# Substitutions in a minibinder against a GIY-YIG catalytic domain protein

The starting design is a 66-residue minibinder that lays one strand and a helix against a GIY-YIG catalytic domain protein from Rhodobacterales. All structures and binding effects here are computed, so they are plausible guesses rather than measurements.

Target sequence: MALRDDILALIKDQPGITDAEIKRRIPGTGLRHQQVNARCRLLAEEGLIRRIKPSRGAIGNYPEASLEKPEGSPRPRVGEKPPPGGAVGGCPAEPPGATIQAVAPTCINIEFFWQSVGEIQFLDESLHFPHLPARAGLYRIRLPVSRSVYVGETVNLRRRMQNYRRPGATQTTSVWVNDHLRNRLRDGELVLLETCTDAMTTTGTIRQGADLKSKIVRVMIEHAAILYEKQANWVPLNKAN

Starting design: MPDFNDDINGFRVIVLFDKDDPTLYQLYLYDKGKLIKRKNVYFDEDVDDDETLAKLVAKFLKQELQ

Structure prediction before any mutation:
């Protein structure tokens, strides 16, 4: 394909170029990042490039001949392309009917653990929350009589509860939660608070603590937690609008 | 960790790579061995570390919430 050849030429011209940079440099209306990514991964599978993730930042695309071992052996910039190792007589396409690859699937198990911390109360026209640690995690507010639940995530559980107790006028979600809890508590409904500061992921045979300081990890677990409540026939209050 | 037996929540997610379209992933969601959902998800990053895997899984789970 002409697009594939243009991508390979650009990688040879600028070793380390990212998929996003390739998308910006190839002219063509409608070129999408996923089309660039797909072709770069195919080029790597074919052995024409290597894809290397730096310690920080996006994956860089390198021509196969430009790869260096770790420090100590700088190579000349432009070198001879190695001759082909030898012609291989026709490589047939993969057999038809193999729509799912033979590569073993990736599996992740997600476990998250709730700890009951007490009731939210409405006393003297004020919300009172149980004491929470100043730690990253998730929280679950349950209203068992109405079978309603709110699940959230935060970098700081203590500060999040303070925001629900005394929301600023422009904090629309916090204002909504405050108003909803006050109304349900005035009606005498029980309101329970639970936290998750401990979660595990298992990838293959490796089970490890989930990094709850990571926003991406907290959001993944938040979505899983809300789905779990829906599967258990609880009514999530999250994002009513 | 107190109360884990009654308060342990979790899912198993199986991620399959589509050989014909490398931007397409097939994800299967299981709860206690029961298949809950199967969905194809477009994702234009290589899934080569825990962060990008979490990002893909979060995108998948979000679609079920909507």
């Amino acid at each position: 394909m002409a697009l594939r050849d243009d991508i390979l030429a650009l990688i040879k011209d600028q070793p380390g170029i990212t998929d996003a940079e390739i998308k910006r440099r190839i002219p063509g209306t409608g070129l999408r990042h996923q089309q660039v990514n797909a072709r770069c991964r195919l080029l790597a599978e074919e052995g024409l490039i290597r894809r290397i993730k730096p310690s920080r930042g996006a994956i860089g695309n390198y021509p196969e001949a430009s790869l260096e071992k770790p420090e100590g052996s700088p190579r000349p910039r432009v070198g001879e392309k190695p001759p082909p190792g030898g012609a291989v007589g026709g490589c047939p396409a993969e057999p038809p009917g193999a729509t799912i690859q033979a590569v073993a699937p990736t599996c992740i198990n997600i476990e998250f653990f709730w700890q009951s911390v007490g009731e939210i109360q409405f006393l003297d026209e004020s919300l009172h929350f149980p004491h929470l640690p100043a730690r990253a995690g998730l929280y679950r507010i349950r209203l068992p009589v109405s079978r309603s639940v709110y699940v959230g995530e935060t970098v700081n559980l203590r500060r999040r509860m303070q925001n629900y107790r005394r929301p600023g006028a422009t904090q629309t979600t916090s204002v909504w939660v405050n108003d909803h809890l006050r109304n349900r508590l005035r009606d005498g409904e029980l309101v329970l608070l639970e936290t998750c500061t401990d979660a595990m992921t298992t990838t293959g045979t490796i089970r490890q603590g989930a990094d709850l300081k990571s926003k991406i990890v907290r959001v993944m677990i938040e979505h899983a937690a809300i789905l779990y409540e829906k599967q258990a026939n609880w009514v999530p209050l999250n994002k009513a609008n | 960790m107190p109360d884990f037996n009654d308060d342990i929540n979790g899912f198993r997610v199986i991620v399959l790579f589509d050989k014909d379209d490398p931007t397409l992933y097939q994800l299967y969601l299981y709860d206690k061995g029961k298949l809950i959902k199967r969905k194809n998800v477009y994702f234009d990053e290589d899934v080569d570390d825990d962060e990008t895997l979490a990002k893909l899984v979060a995108k998948f789970l979000k679609q079920e919430l909507q």

The binder's first strand pairs with a target strand: binder Asn9, Phe11, Val13 and Val15 make backbone hydrogen bonds with target Phe112, Ile110, Ile108 and Thr106, respectively. Alongside, the binder's helix covers a largely nonpolar helical face formed by target Ile216, Met220, His223, Ala224 and Leu227. Each variant is made from the working design, the best binder up to that point.

1. Changing asparagine 9 to glutamate and glutamine 26 to leucine leaves a far weaker predicted binder. On the first strand, Asn9 hydrogen-bonds to target Trp114 and Arg140, while Gln26, on the second, only grazes target Ile100. The variant has no reliable placement, so its contacts are unknown, and this pair cannot show which substitution is responsible. The starting design stays.

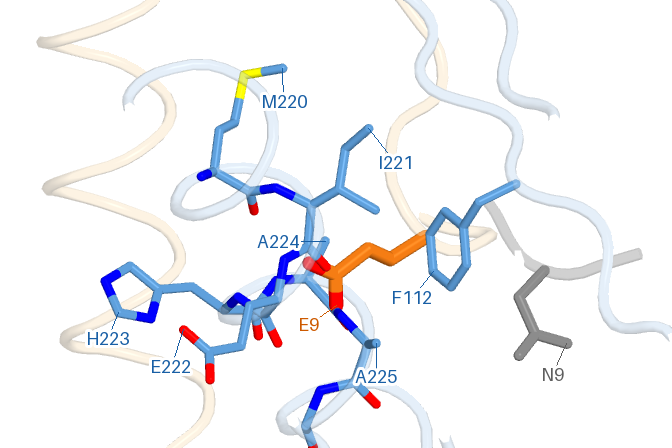
Asparagine 9 (gray) to glutamate (orange), overlaid on the earlier pose, with target residues including Phe112 and Ala224 in blue. In every panel, a dashed line is a polar contact in that particular model; a bond that most other predictions lack is treated as absent in the text.

2. Note on asparagine 9 to serine with phenylalanine 17 to glutamine: predicted binding goes up sharply. Ser9 keeps the backbone pairing with target Phe112 and the contact with Tyr228, but gives up the bonds to Trp114 and Arg140. At the strand's far end, Phe17 hardly reaches the target, whereas Gln17 pairs its backbone with target Val103 in a shifted pose, and binder Lys19 meets target Gln101. Longer strand pairing may explain the gain, though neither substitution is isolated. Both enter the working design.

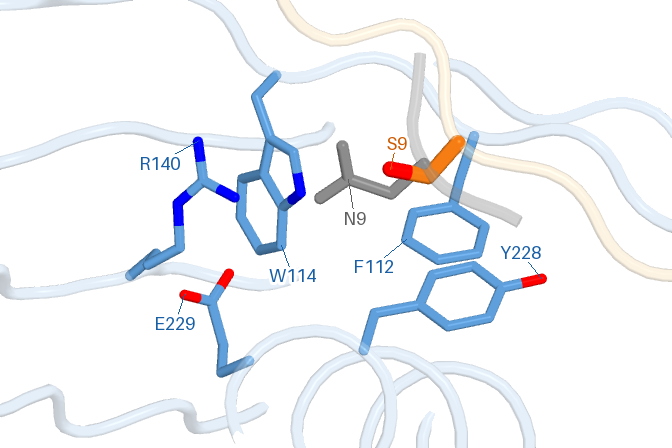
Asparagine 9 to serine, with target Phe112, Trp114, Arg140 and Tyr228.

3. The thing to know about phenylalanine 11 to valine is that it weakens the modelled interaction. The ring reaches from the first strand to target Phe112, Ala224 and Tyr228. Valine keeps the backbone bond but rests only against target Ile110, apparently too short to bridge the target's strand and helix. New contacts from the binder's helix do not compensate, and Phe11 stays.

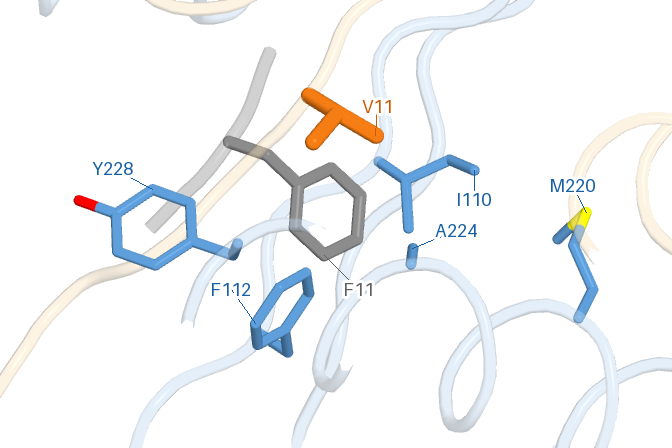
Phenylalanine 11 to valine, with target Ile110, Phe112, Ala224 and Tyr228.

4. Changing threonine 23 to asparagine leaves about as good a predicted binder. This loop position loses its hydrogen bond to target Asn37 and the pose moves, which suggests the bond contributes little. The working design keeps Thr23.

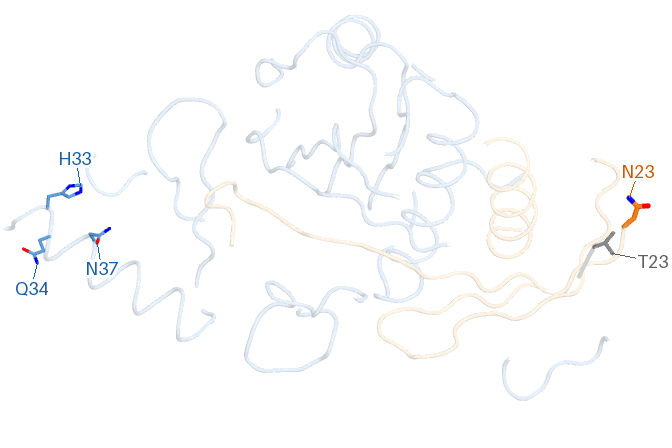
Threonine 23 to asparagine, with target His33, Gln34 and Asn37.

5. Note on leucine 35 to phenylalanine: predicted binding falls steeply. Neither side chain makes lasting target contact from the third strand. Yet the pose shifts, binder Asp7 and Lys19 lose backbone bonds to target Trp114 and Gln101, and binder Leu16 leaves target Ala102. The bulkier ring may disturb the binder's own packing. Leu35 stays.

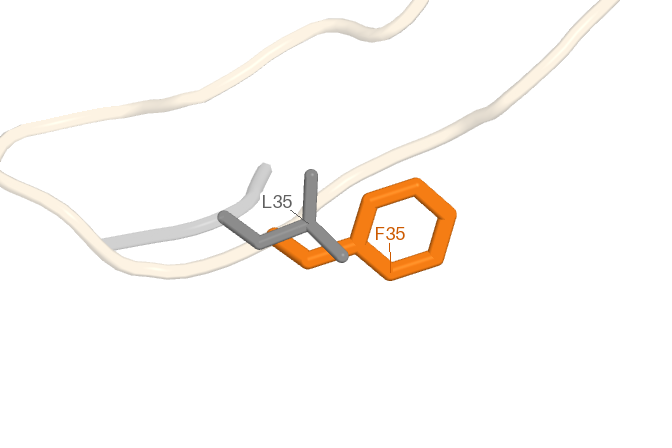
Leucine 35 to phenylalanine, overlaid on the new pose, with no target residue near enough to draw.

6. The thing to know about serine 9 to glutamate with threonine 23 to asparagine is that the pair greatly weakens the predicted interaction. Ser9 lies against target Phe112 and Tyr228, and Thr23 bonds to target Asn37; the variant cannot be placed with confidence. Since Asn23 alone changes little, Glu9 is the likely cause, perhaps because a long, charged side chain fits poorly between aromatic rings. Neither is kept.

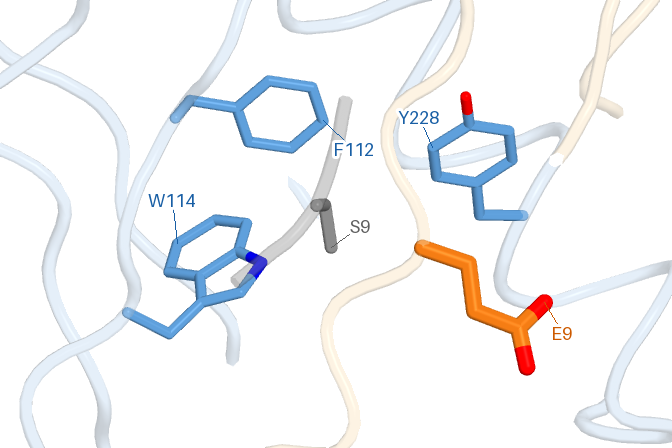
Serine 9 to glutamate, overlaid on the earlier pose, with target Phe112, Trp114 and Tyr228.

7. Changing arginine 12 to histidine and leucine 35 to phenylalanine leaves a much weaker predicted binder. Arg12, on the first strand, rests against target Asn109, while Leu35 has no lasting target contact. No trustworthy pose emerges for the variant. Phe35 is damaging by itself, so the effect of His12 remains unknown. Both are dropped.

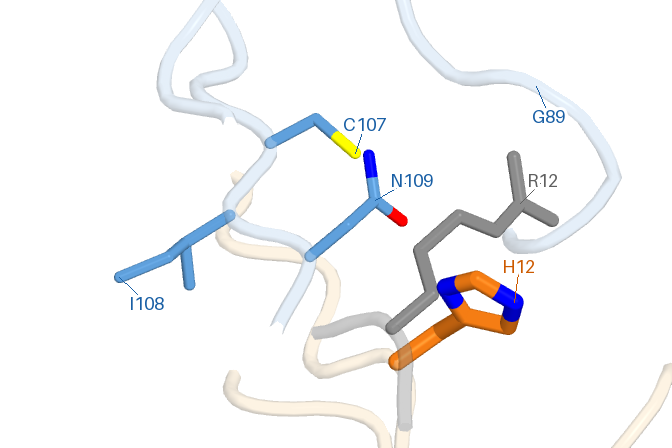
Arginine 12 to histidine, overlaid on the earlier pose, with target Cys107, Ile108 and Asn109.

8. Note on leucine 16 to glutamate with leucine 61 to valine: computed binding drops a long way. Strand residue Leu16 nestles among target Ile100, Ala102 and Pro105, and helix residue Leu61 meets target His223 and Ala224. Putting charge in the first patch or shortening the side chain in the second could each hurt, but the variant gives no dependable pose to examine. Both leucines stay.

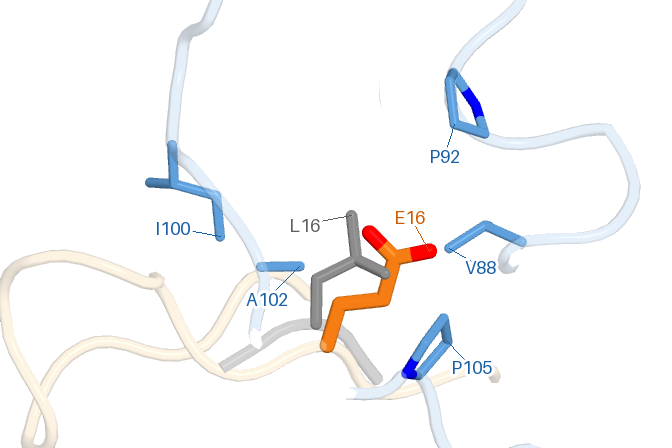
Leucine 16 to glutamate, overlaid on the earlier pose, with target Ile100, Ala102 and Pro105.

9. The thing to know about aspartate 21 to glutamate is that it leaves the predicted interaction much as it is. Loop residue Asp21 hydrogen-bonds to target Asn37 and forms a salt bridge with Arg41. Glutamate holds neither contact, so both seem dispensable. Asp21 stays.

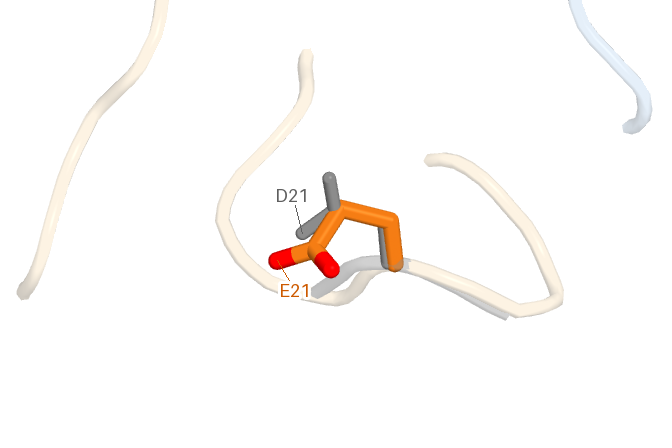
Aspartate 21 to glutamate, overlaid on the new pose, with no target residue in view.

10. Changing glutamate 64 to valine gives a stronger predicted binder. Near the end of the helix, both side chains touch target Leu227. The partner is unchanged, so the gain probably comes from offering a leucine a nonpolar neighbour in place of a charged one. Val64 joins the working design.

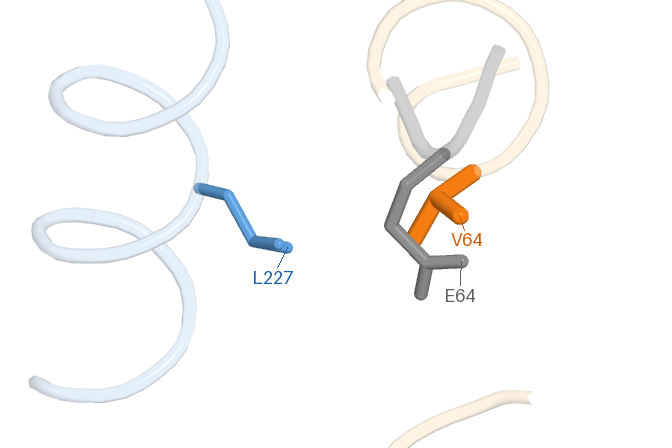
Glutamate 64 to valine, with target Leu227.

11. Note on isoleucine 8 to leucine with isoleucine 36 to glutamine: predicted binding goes down sharply. On the first strand, Leu8 still touches target Phe113 and adds Gly86 and Glu111; on the third, Gln36 loses isoleucine's contact with target Gln231. The pose shifts, adding some contacts but breaking the backbone bond between binder Gln17 and target Val103, along with nearby packing. That loosening may be the cost, though it cannot be assigned to either substitution. Neither is kept.

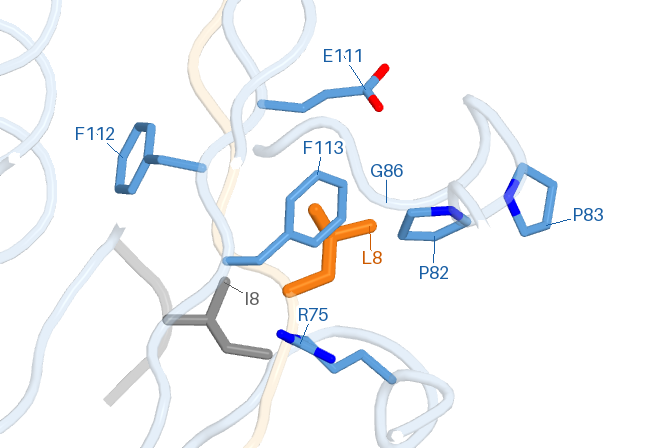
Isoleucine 8 to leucine, overlaid on the new pose, with target Gly86, Glu111 and Phe113.

12. The thing to know about phenylalanine 11 to valine with isoleucine 36 to threonine is that the pair weakens the modelled interaction. Val11 still touches target Ala224 but misses Leu227 and Tyr228, and Thr36 lets go of target Gln231. Valine's short reach could suffice to explain this, as in variant 3, so the part played by Thr36 is unclear. The working design stands.

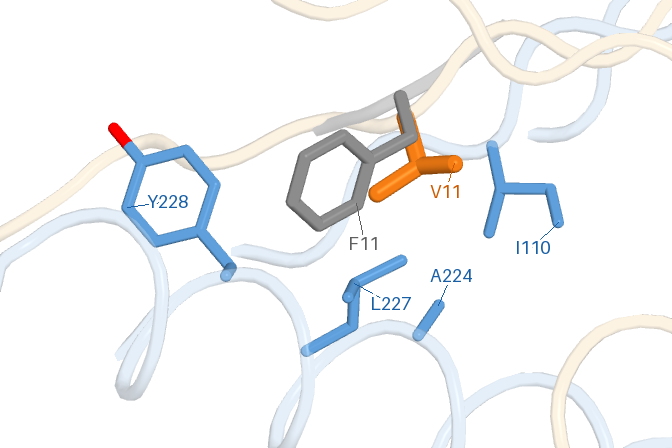
Phenylalanine 11 to valine, with target Ile110, Ala224, Leu227 and Tyr228.

13. Changing valine 13 to leucine and isoleucine 14 to phenylalanine leaves a roughly equal predicted binder. In mid-strand, Leu13 keeps the backbone bond to target Ile108 while its side chain moves to Ile110. Phe14 trades target Pro92 and Pro95 for Pro83, Cys91 and Cys107. The pose shifts, and gains and losses appear to balance. Neither is carried forward.

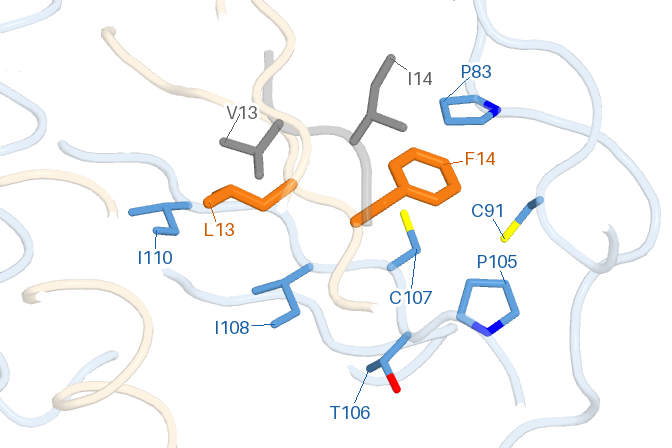
Valine 13 to leucine and isoleucine 14 to phenylalanine, with target Pro83, Cys91, Cys107, Ile108 and Ile110.

14. Note on aspartate 21 to serine: predicted binding stays about level. In the current working design, this loop residue has no persistent target contact, and serine adds none, which fits the tolerance seen with glutamate. Asp21 remains.

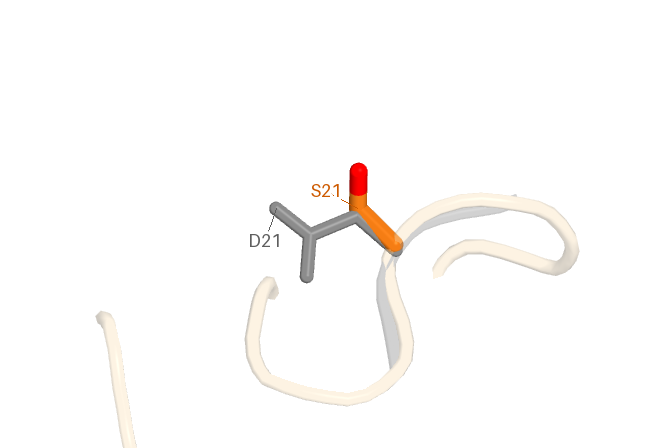
Aspartate 21 to serine, overlaid on the new pose, with no target residue near enough to draw.

15. The thing to know about serine 9 to glycine with valine 64 to threonine is that the pair leaves the predicted interaction essentially alone. Gly9 keeps the backbone bond to target Phe112 but loses serine's packing, while binder Asp7 picks up target Tyr228, perhaps compensating. Thr64, uncharged and shaped like valine, still touches target Leu227. Neither is adopted.

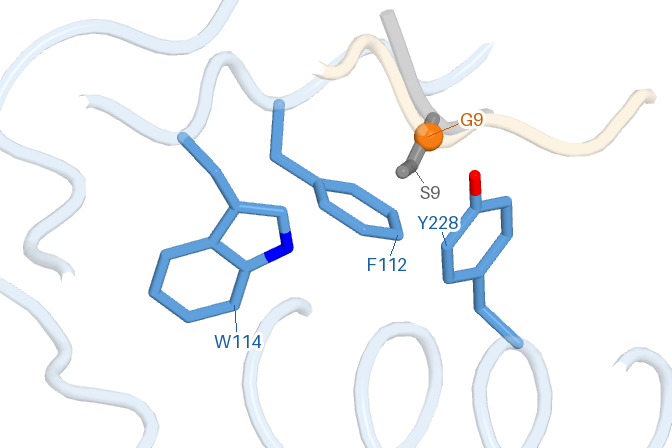
Serine 9 to glycine, with target Phe112, Trp114 and Tyr228.

The best design overall is variant 10, carrying Ser9, Gln17 and Val64. It is predicted to bind far better than the start, with a confidently modelled interface.

Final design: MPDFNDDISGFRVIVLQDKDDPTLYQLYLYDKGKLIKRKNVYFDEDVDDDETLAKLVAKFLKQVLQ

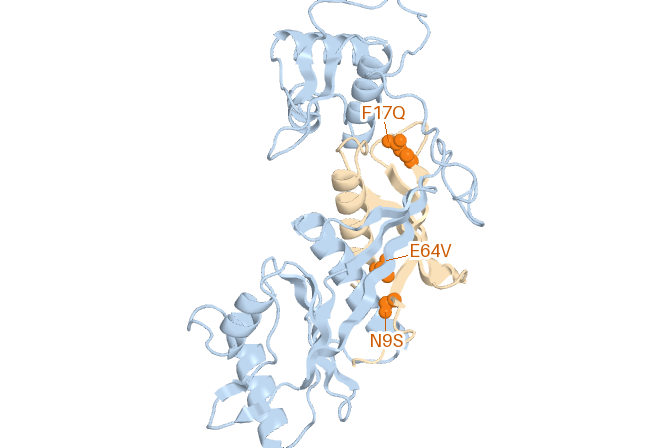
The whole final complex, with the target pale blue, the binder pale orange and the side chains that differ from the start as orange spheres.

The predictions favor a binder whose first strand pairs with the target from Phe112 through to Val103. Along that strand they favor a small, uncharged residue at binder position 9, a large aromatic at 11, and nonpolar side chains at 13, 14 and 16, with some freedom of size at 13 and 14. Glutamine at 17 is favored in company with Ser9. On the helix, they favor nonpolar residues such as binder Leu61 and Leu65 against the target's helical face, and an uncharged residue at 64 beside target Leu227. Binder loop positions 21 and 23 seem to matter little. The predictions argue against glutamate at 9, valine at 11 and phenylalanine at 35, and against two combinations tested only as pairs: Glu16 with Val61, and Leu8 with Gln36.